The site was a helical surface on which acidic side chains and a run of arginines lay beside small hydrophobic patches, so a binder had to cover nonpolar groups while accommodating charges of both signs. It belonged to a DUF2203 domain-containing protein from a Chloroflexota bacterium, and the binder was a nanobody. All structures and outcomes described here were predicted by computation, and none was checked by experiment.

Target sequence: MDSFDRYFTEEEANALLEELLPDIELLISTRNRIVEIQPEFDSGLQKALGNGGSHATGELLILMGRIQRLVERIQRTGALVKNLEQGLLDFPAEREGRTVYLCWQYGEPTVAYWHDIDAGFAGRQPL

Starting nanobody: QVQLAETGGGLVQPGGARTLSCAASESISSFLSMGWYRQAPGKPRELVAEISKSGGTEYGDSLKGRFTISRDNAANTVNLQMNNLAPEDTALYYCNANVYRGGSGYSYWGQGTQVTVSS

Backbone model:
């Protein structure tokens, strides 16, 4: 039996999503910045050390810390960050006597899909 | 381009208090986040506090509840109240703002304000 701290109705998930949207946008913009500097940071294997590209290394540490804090803050609401690259959020819900995820991807106007816990994004169905 | 101006730094005795202020050159109500970082000589820049557009706050692990961040949209400022300052708090304090525009995120930094806690 699956157990979560919070279960959402469709209405509750959409209300929370509206409140979270600025944090989700910051999360995505932060991830995109990391990807932008990551090839520069990792070029020539020894540049993983901070001193060789010290400004880029310092920025990377700041950006990674922000990702961690944002994910933790979002998940404290009961929403689950499932995929940072695609901007996927899941909301635990009860549907016909069992636990499922209400599913949302960044760019979609509302929470409009669900899937079984084991099915993932690819198995999602309209609400 | 967003310009950030820090004020409130200076010399403080141990146990003292200070408020840092960061003024932005444009309205901050739509910024995704604003915050404070600090850097002591020979150490990496570290989070002090940040506040998101949604009002959520985060603090650096080593601050032990002594610092409070607040946002004043009417004054266009983000403020850092620092209490019970110790020599370990001596650092250059930087304001940071993160803005989403035209489908892209931008990060801006101030020049920093020095806080020195003399023992």

Residues were numbered sequentially along each chain, without an antibody numbering scheme. Each variant was built on the incumbent, the best design so far, and compared with it.

The first variant, S52E, replaced a CDR2 serine that hydrogen-bonded to target Asp23. It was predicted to impair binding severely, and no reliable pose emerged. The likely cause was repulsion between the new carboxylate and Asp23.

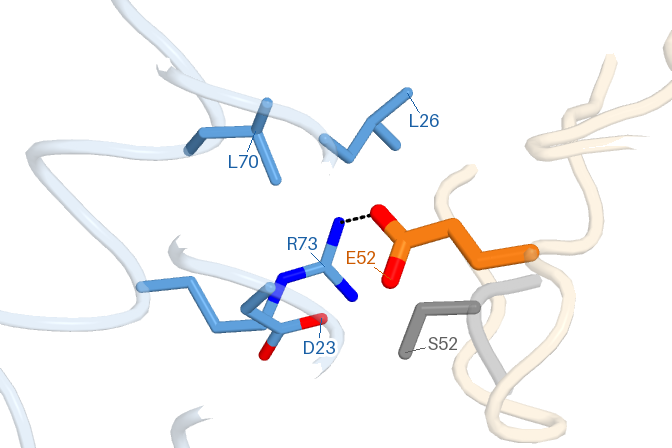
S52E near target Asp23, Leu26, Leu70 and Arg73, with the old side chain in gray, the new one in orange and target residues in blue. Only one of the repeated predictions is pictured each time, with dashes for its possible hydrogen bonds; the description keeps to bonds found in a majority of the models.

K53T shortened the neighboring CDR2 lysine, which rested against target Pro22. Predicted binding was greatly reduced, with no dependable placement of the nanobody. Threonine lacks lysine's reach and its charge, which may suit this acidic stretch of the target, but the one contact did not explain so large an effect.

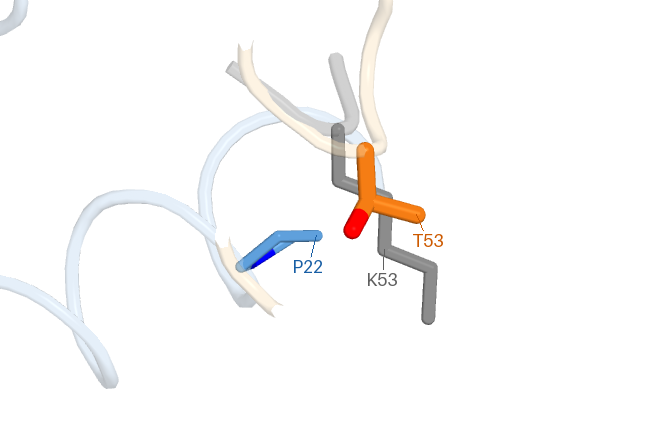
K53T beside target Pro22.

In CDR3, Y100F removed the hydroxyl from a tyrosine that packed against target Ser29. Predicted binding was essentially unchanged, and the substitution was not kept. Phenylalanine touched both Glu25 and Ser29 of the target, suggesting that the hydroxyl contributed little.

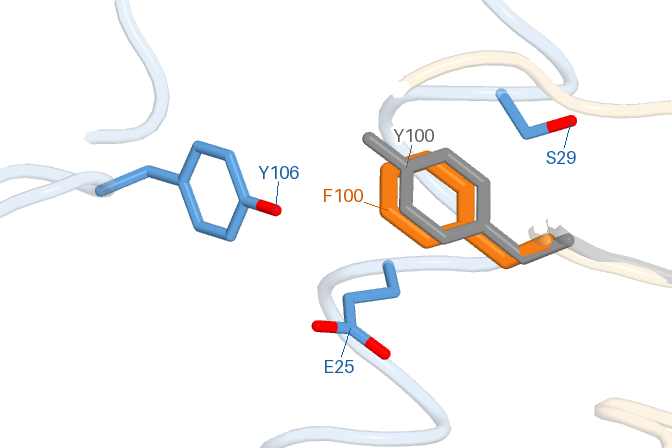
Y100F with target Glu25 and Ser29.

Y100L exchanged the same tyrosine, again starting from its contact with Ser29, for an aliphatic residue. This was predicted to improve binding, and the variant became the incumbent. Leucine lay against target Glu25 instead. A smaller nonpolar group may have fitted more easily than either ring, although the contacts alone did not account for the gain.

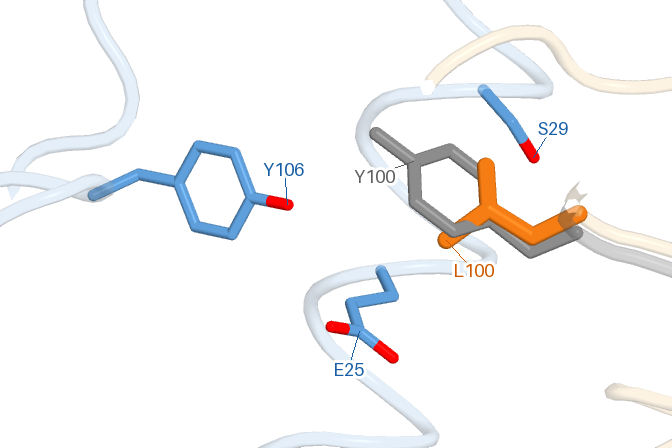
Y100L with target Glu25 and Ser29.

E58K reversed the charge of a CDR2 glutamate that packed on target Arg69 and formed salt bridges with Arg73 and Arg76. The variant was expected to be a far weaker binder and could not be docked with confidence. Lysine presumably turned attraction to the three arginines into repulsion.

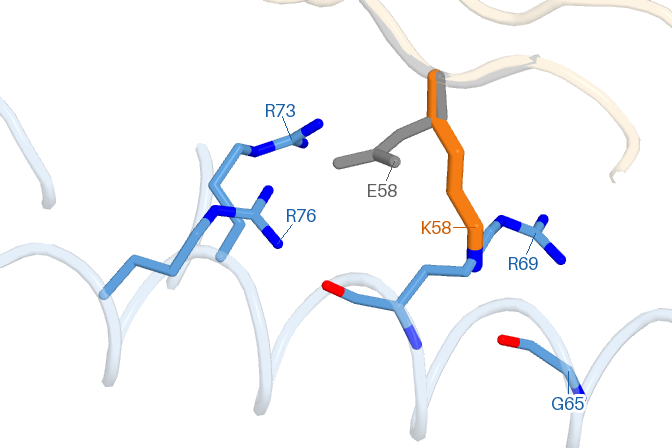
E58K laid onto the earlier design's pose, with target Arg69, Arg73 and Arg76.

E50Y and S54Y were introduced together in CDR2, where Glu50 formed salt bridges with target Arg66 and Arg69, and Ser54 only grazed Glu19 and Asp23 in the incumbent. The pair was predicted to diminish binding sharply, leaving the complex poorly defined. Loss of the salt bridges was a plausible cause, but crowding by either tyrosine could not be excluded.

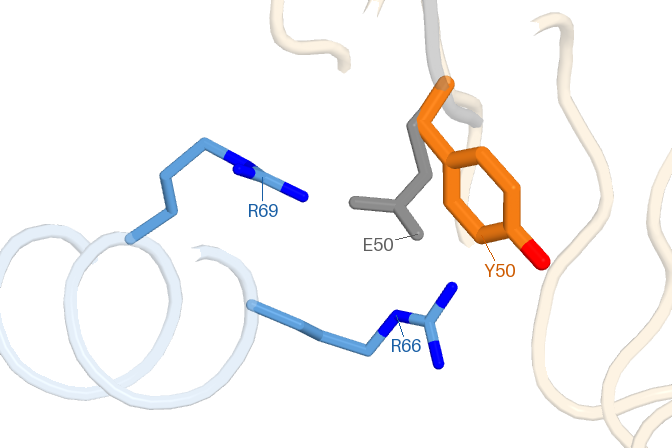
E50Y laid onto the earlier design's pose, with target Arg66 and Arg69.

L32F enlarged a CDR1 leucine seated against target Glu25 and Leu26. A large drop in affinity was predicted, and no convincing pose was found. The rigid ring was probably too bulky for the space against the helix.

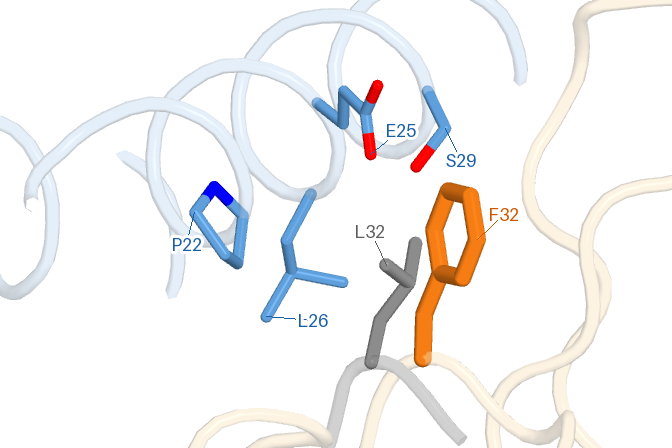
L32F among target Pro22, Glu25, Leu26 and Ser29.

The CDR3 substitutions N96R and L100F replaced an asparagine hydrogen-bonded to target Arg66 and the leucine touching Glu25. Together they were expected to reduce affinity drastically, and the binding mode became uncertain. Because Phe100 had earlier performed like the original tyrosine, suspicion fell mainly on Arg96, which would bring bulk and positive charge close to Arg66. It was not tested alone.

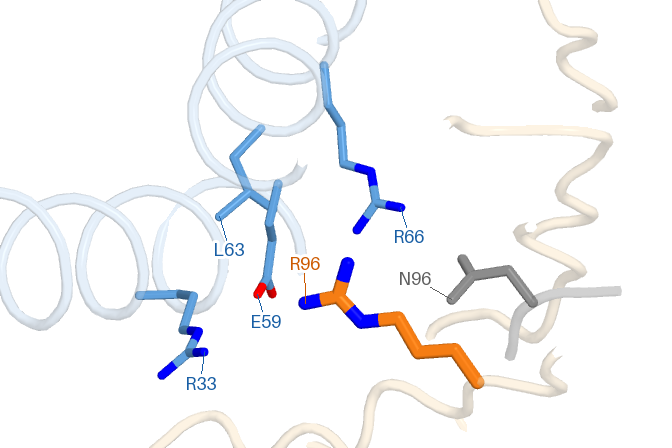
N96R near target Arg33, Glu59, Leu63 and Arg66.

S33N lengthened a CDR1 serine that made only marginal contact with target Leu26. Predicted binding stayed about the same, and the incumbent was retained. Asparagine did pack against Leu26, but a polar amide probably gained little from a hydrocarbon partner.

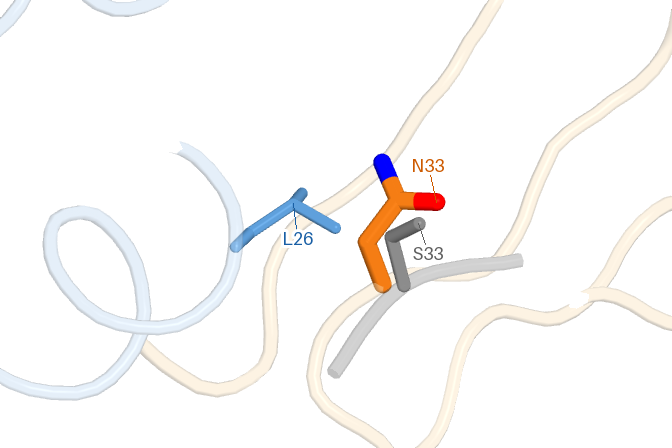
S33N beside target Leu26.

S104I placed a branched hydrophobic residue in CDR3, where serine had no persistent contact with the target. It was predicted to boost binding and was carried forward. Isoleucine packed against target Asn32 and Arg33, and the backbone of binder Gly103 gained a hydrogen bond to Asn32. Elsewhere, binder Ser33 and Ser54 picked up packing on Leu26 and Pro22, respectively, while binder Arg45, Lys53 and Asn98 lost theirs on Ile62, Pro22 and Leu26. The isoleucine may have anchored the loop by covering the nonpolar stems of the two target side chains.

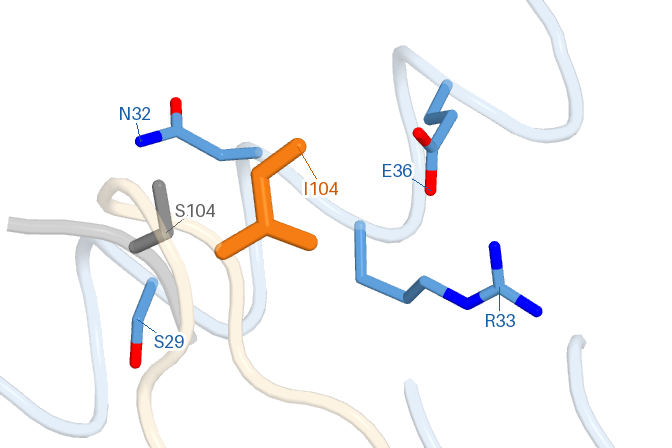
S104I with target Ser29, Asn32, Arg33 and Glu36.

E58S and I104V shortened both the glutamate paired with target Arg73 and Arg76 and the isoleucine resting on Asn32 and Arg33. This variant was expected to be a weaker binder. Ser58 made a hydrogen bond to Arg73 but no salt bridge, Val104 held no lasting contact, and the surrounding changes that had accompanied Ile104 were reversed. Lost charge pairing and lost packing could each have contributed.

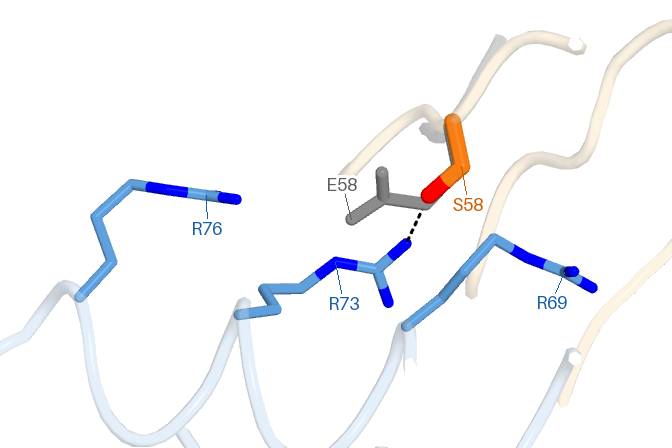
E58S with target Arg69, Arg73 and Arg76.

S54L and G105K altered a CDR2 serine that packed on target Pro22 and hydrogen-bonded to Asp23, and a CDR3 glycine that shared a backbone-to-backbone hydrogen bond with target Ser29. Predicted binding fell steeply, and no trustworthy complex was obtained. Leucine could not supply the serine's hydrogen bond, and lysine may have crowded the close backbone approach while adding positive charge near target Arg33 and Arg66. The two effects were not separable.

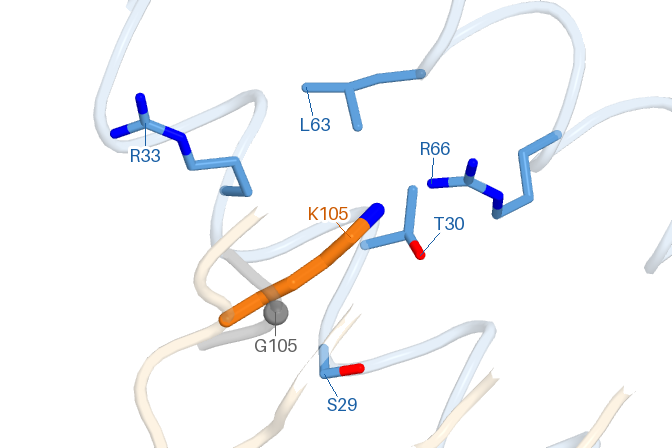
G105K laid onto the earlier design's pose, with target Ser29, Thr30, Arg33 and Arg66.

G103H added a side chain to the CDR3 glycine whose backbone hydrogen-bonded to target Asn32. No appreciable change in binding was predicted, and glycine was kept. Histidine preserved the bond, as might be expected of an interaction made by the main chain.

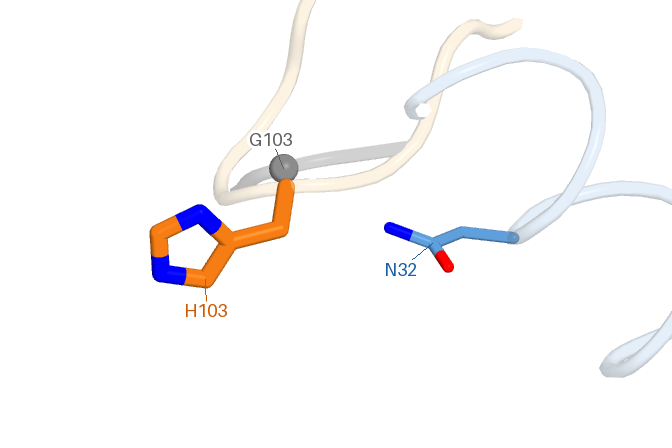
G103H beside target Asn32.

S52G and S107G removed two serine side chains, one bonded to target Asp23 and the other, in CDR3, brushing Glu59, Leu63 and Arg66. Predicted binding was comparable to that of the incumbent, which stood. Neither glycine engaged the target consistently, and binder Ser54 also lost its bond to Asp23. However, binder Lys53 gained a salt bridge with Glu25 and the backbone of binder Thr57 bonded to Arg73, which may have compensated.

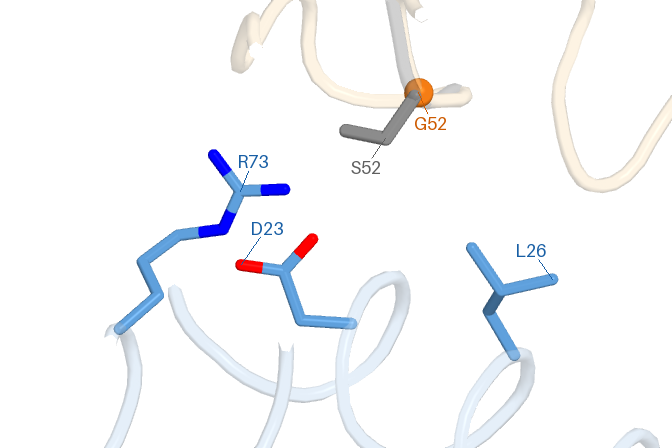
S52G with target Asp23, Leu26 and Arg73.

S52L and I104L put leucine in place of the serine bonded to target Asp23 and the isoleucine packed on Asn32 and Arg33. The pair left predicted binding about level and was not adopted. Leu52 packed against target Leu70 and Arg73, whereas Leu104 had no stable contact, and the changes that had accompanied Ile104 were again undone. A gain at position 52 may have offset a loss at 104, where isoleucine's shape seemed to matter beyond its hydrophobicity.

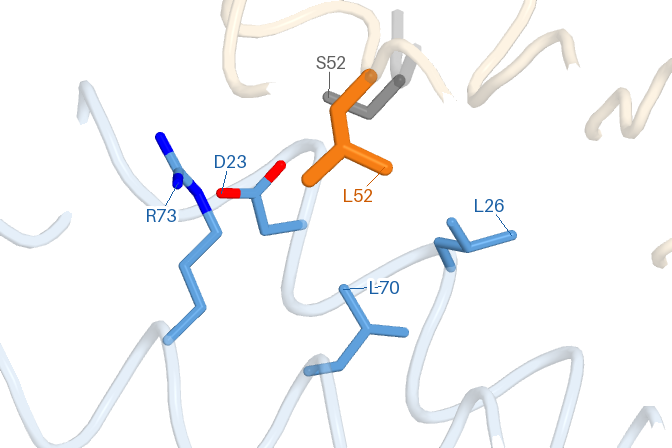
S52L, from the variant also carrying I104L, with target Asp23, Leu26, Leu70 and Arg73.

S52L was also combined with S107D, replacing the serine bonded to target Asp23 and the one lightly touching Glu59, Leu63 and Arg66. This combination was expected to enhance affinity and became the incumbent. Leu52 packed on target Arg73, and Asp107 formed a salt bridge with Arg66. Binder Tyr37 and Asn96 gave up their hydrogen bonds to Arg66 and Ser33 lost its packing on Leu26, while Lys53 and Asn98 regained theirs on Pro22 and Leu26. A charged partner may have suited Arg66 better than two neutral ones, but neither substitution was tested alone, so the credit belonged to the pair.

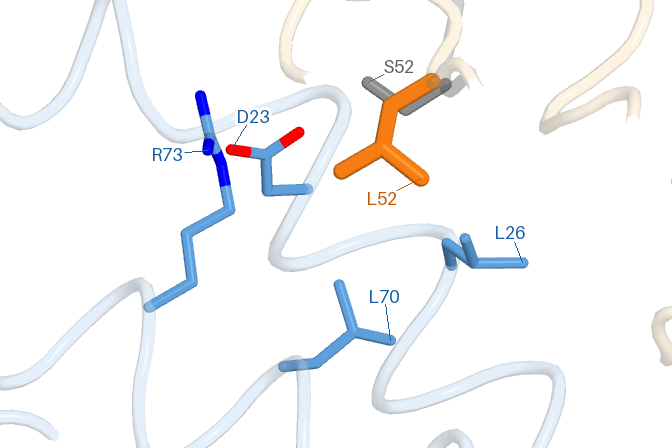
S52L, from the variant also carrying S107D, with target Asp23, Leu26, Leu70 and Arg73.

The best design overall thus carried S52L, Y100L, S104I and S107D. It was expected to be a far stronger binder than the starting nanobody, and its interface was modelled with confidence.

Final nanobody: QVQLAETGGGLVQPGGARTLSCAASESISSFLSMGWYRQAPGKPRELVAEILKSGGTEYGDSLKGRFTISRDNAANTVNLQMNNLAPEDTALYYCNANVLRGGIGYDYWGQGTQVTVSS

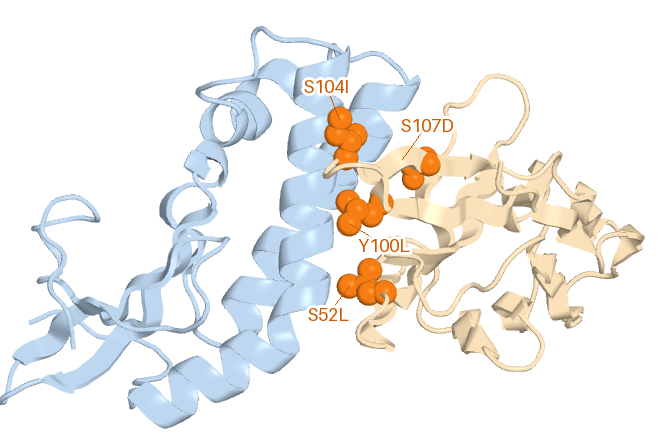
The whole final complex, with the target in pale blue, the binder in pale orange and the side chains that differ from the start as orange spheres.

Taken together, the predictions favored acidic binder residues facing the target's arginines: Glu50 for Arg66 and Arg69, Glu58 for Arg73 and Arg76, and Asp107 for Arg66. They also favored aliphatic residues of the right shape, with Leu32 on target Glu25 and Leu26, Leu100 on Glu25, Ile104 on Asn32 and Arg33, and, alongside Asp107, Leu52 on Arg73. Binder Lys53 and the small Ser54 were best retained near target Pro22 and Asp23, as was Gly105 against Ser29. Framework Tyr37 and Trp109 covered target Ile62, and CDR3 Tyr106 engaged Arg33 and Glu36, although these three were never varied.

The predictions disfavored an acid at binder position 52, threonine at 53, phenylalanine at 32 and positive charge at 58. Judging from paired substitutions only, they also argued against basic residues at 96 or 105, bulk at 54, loss of the acid at 50, and valine or leucine in place of Ile104.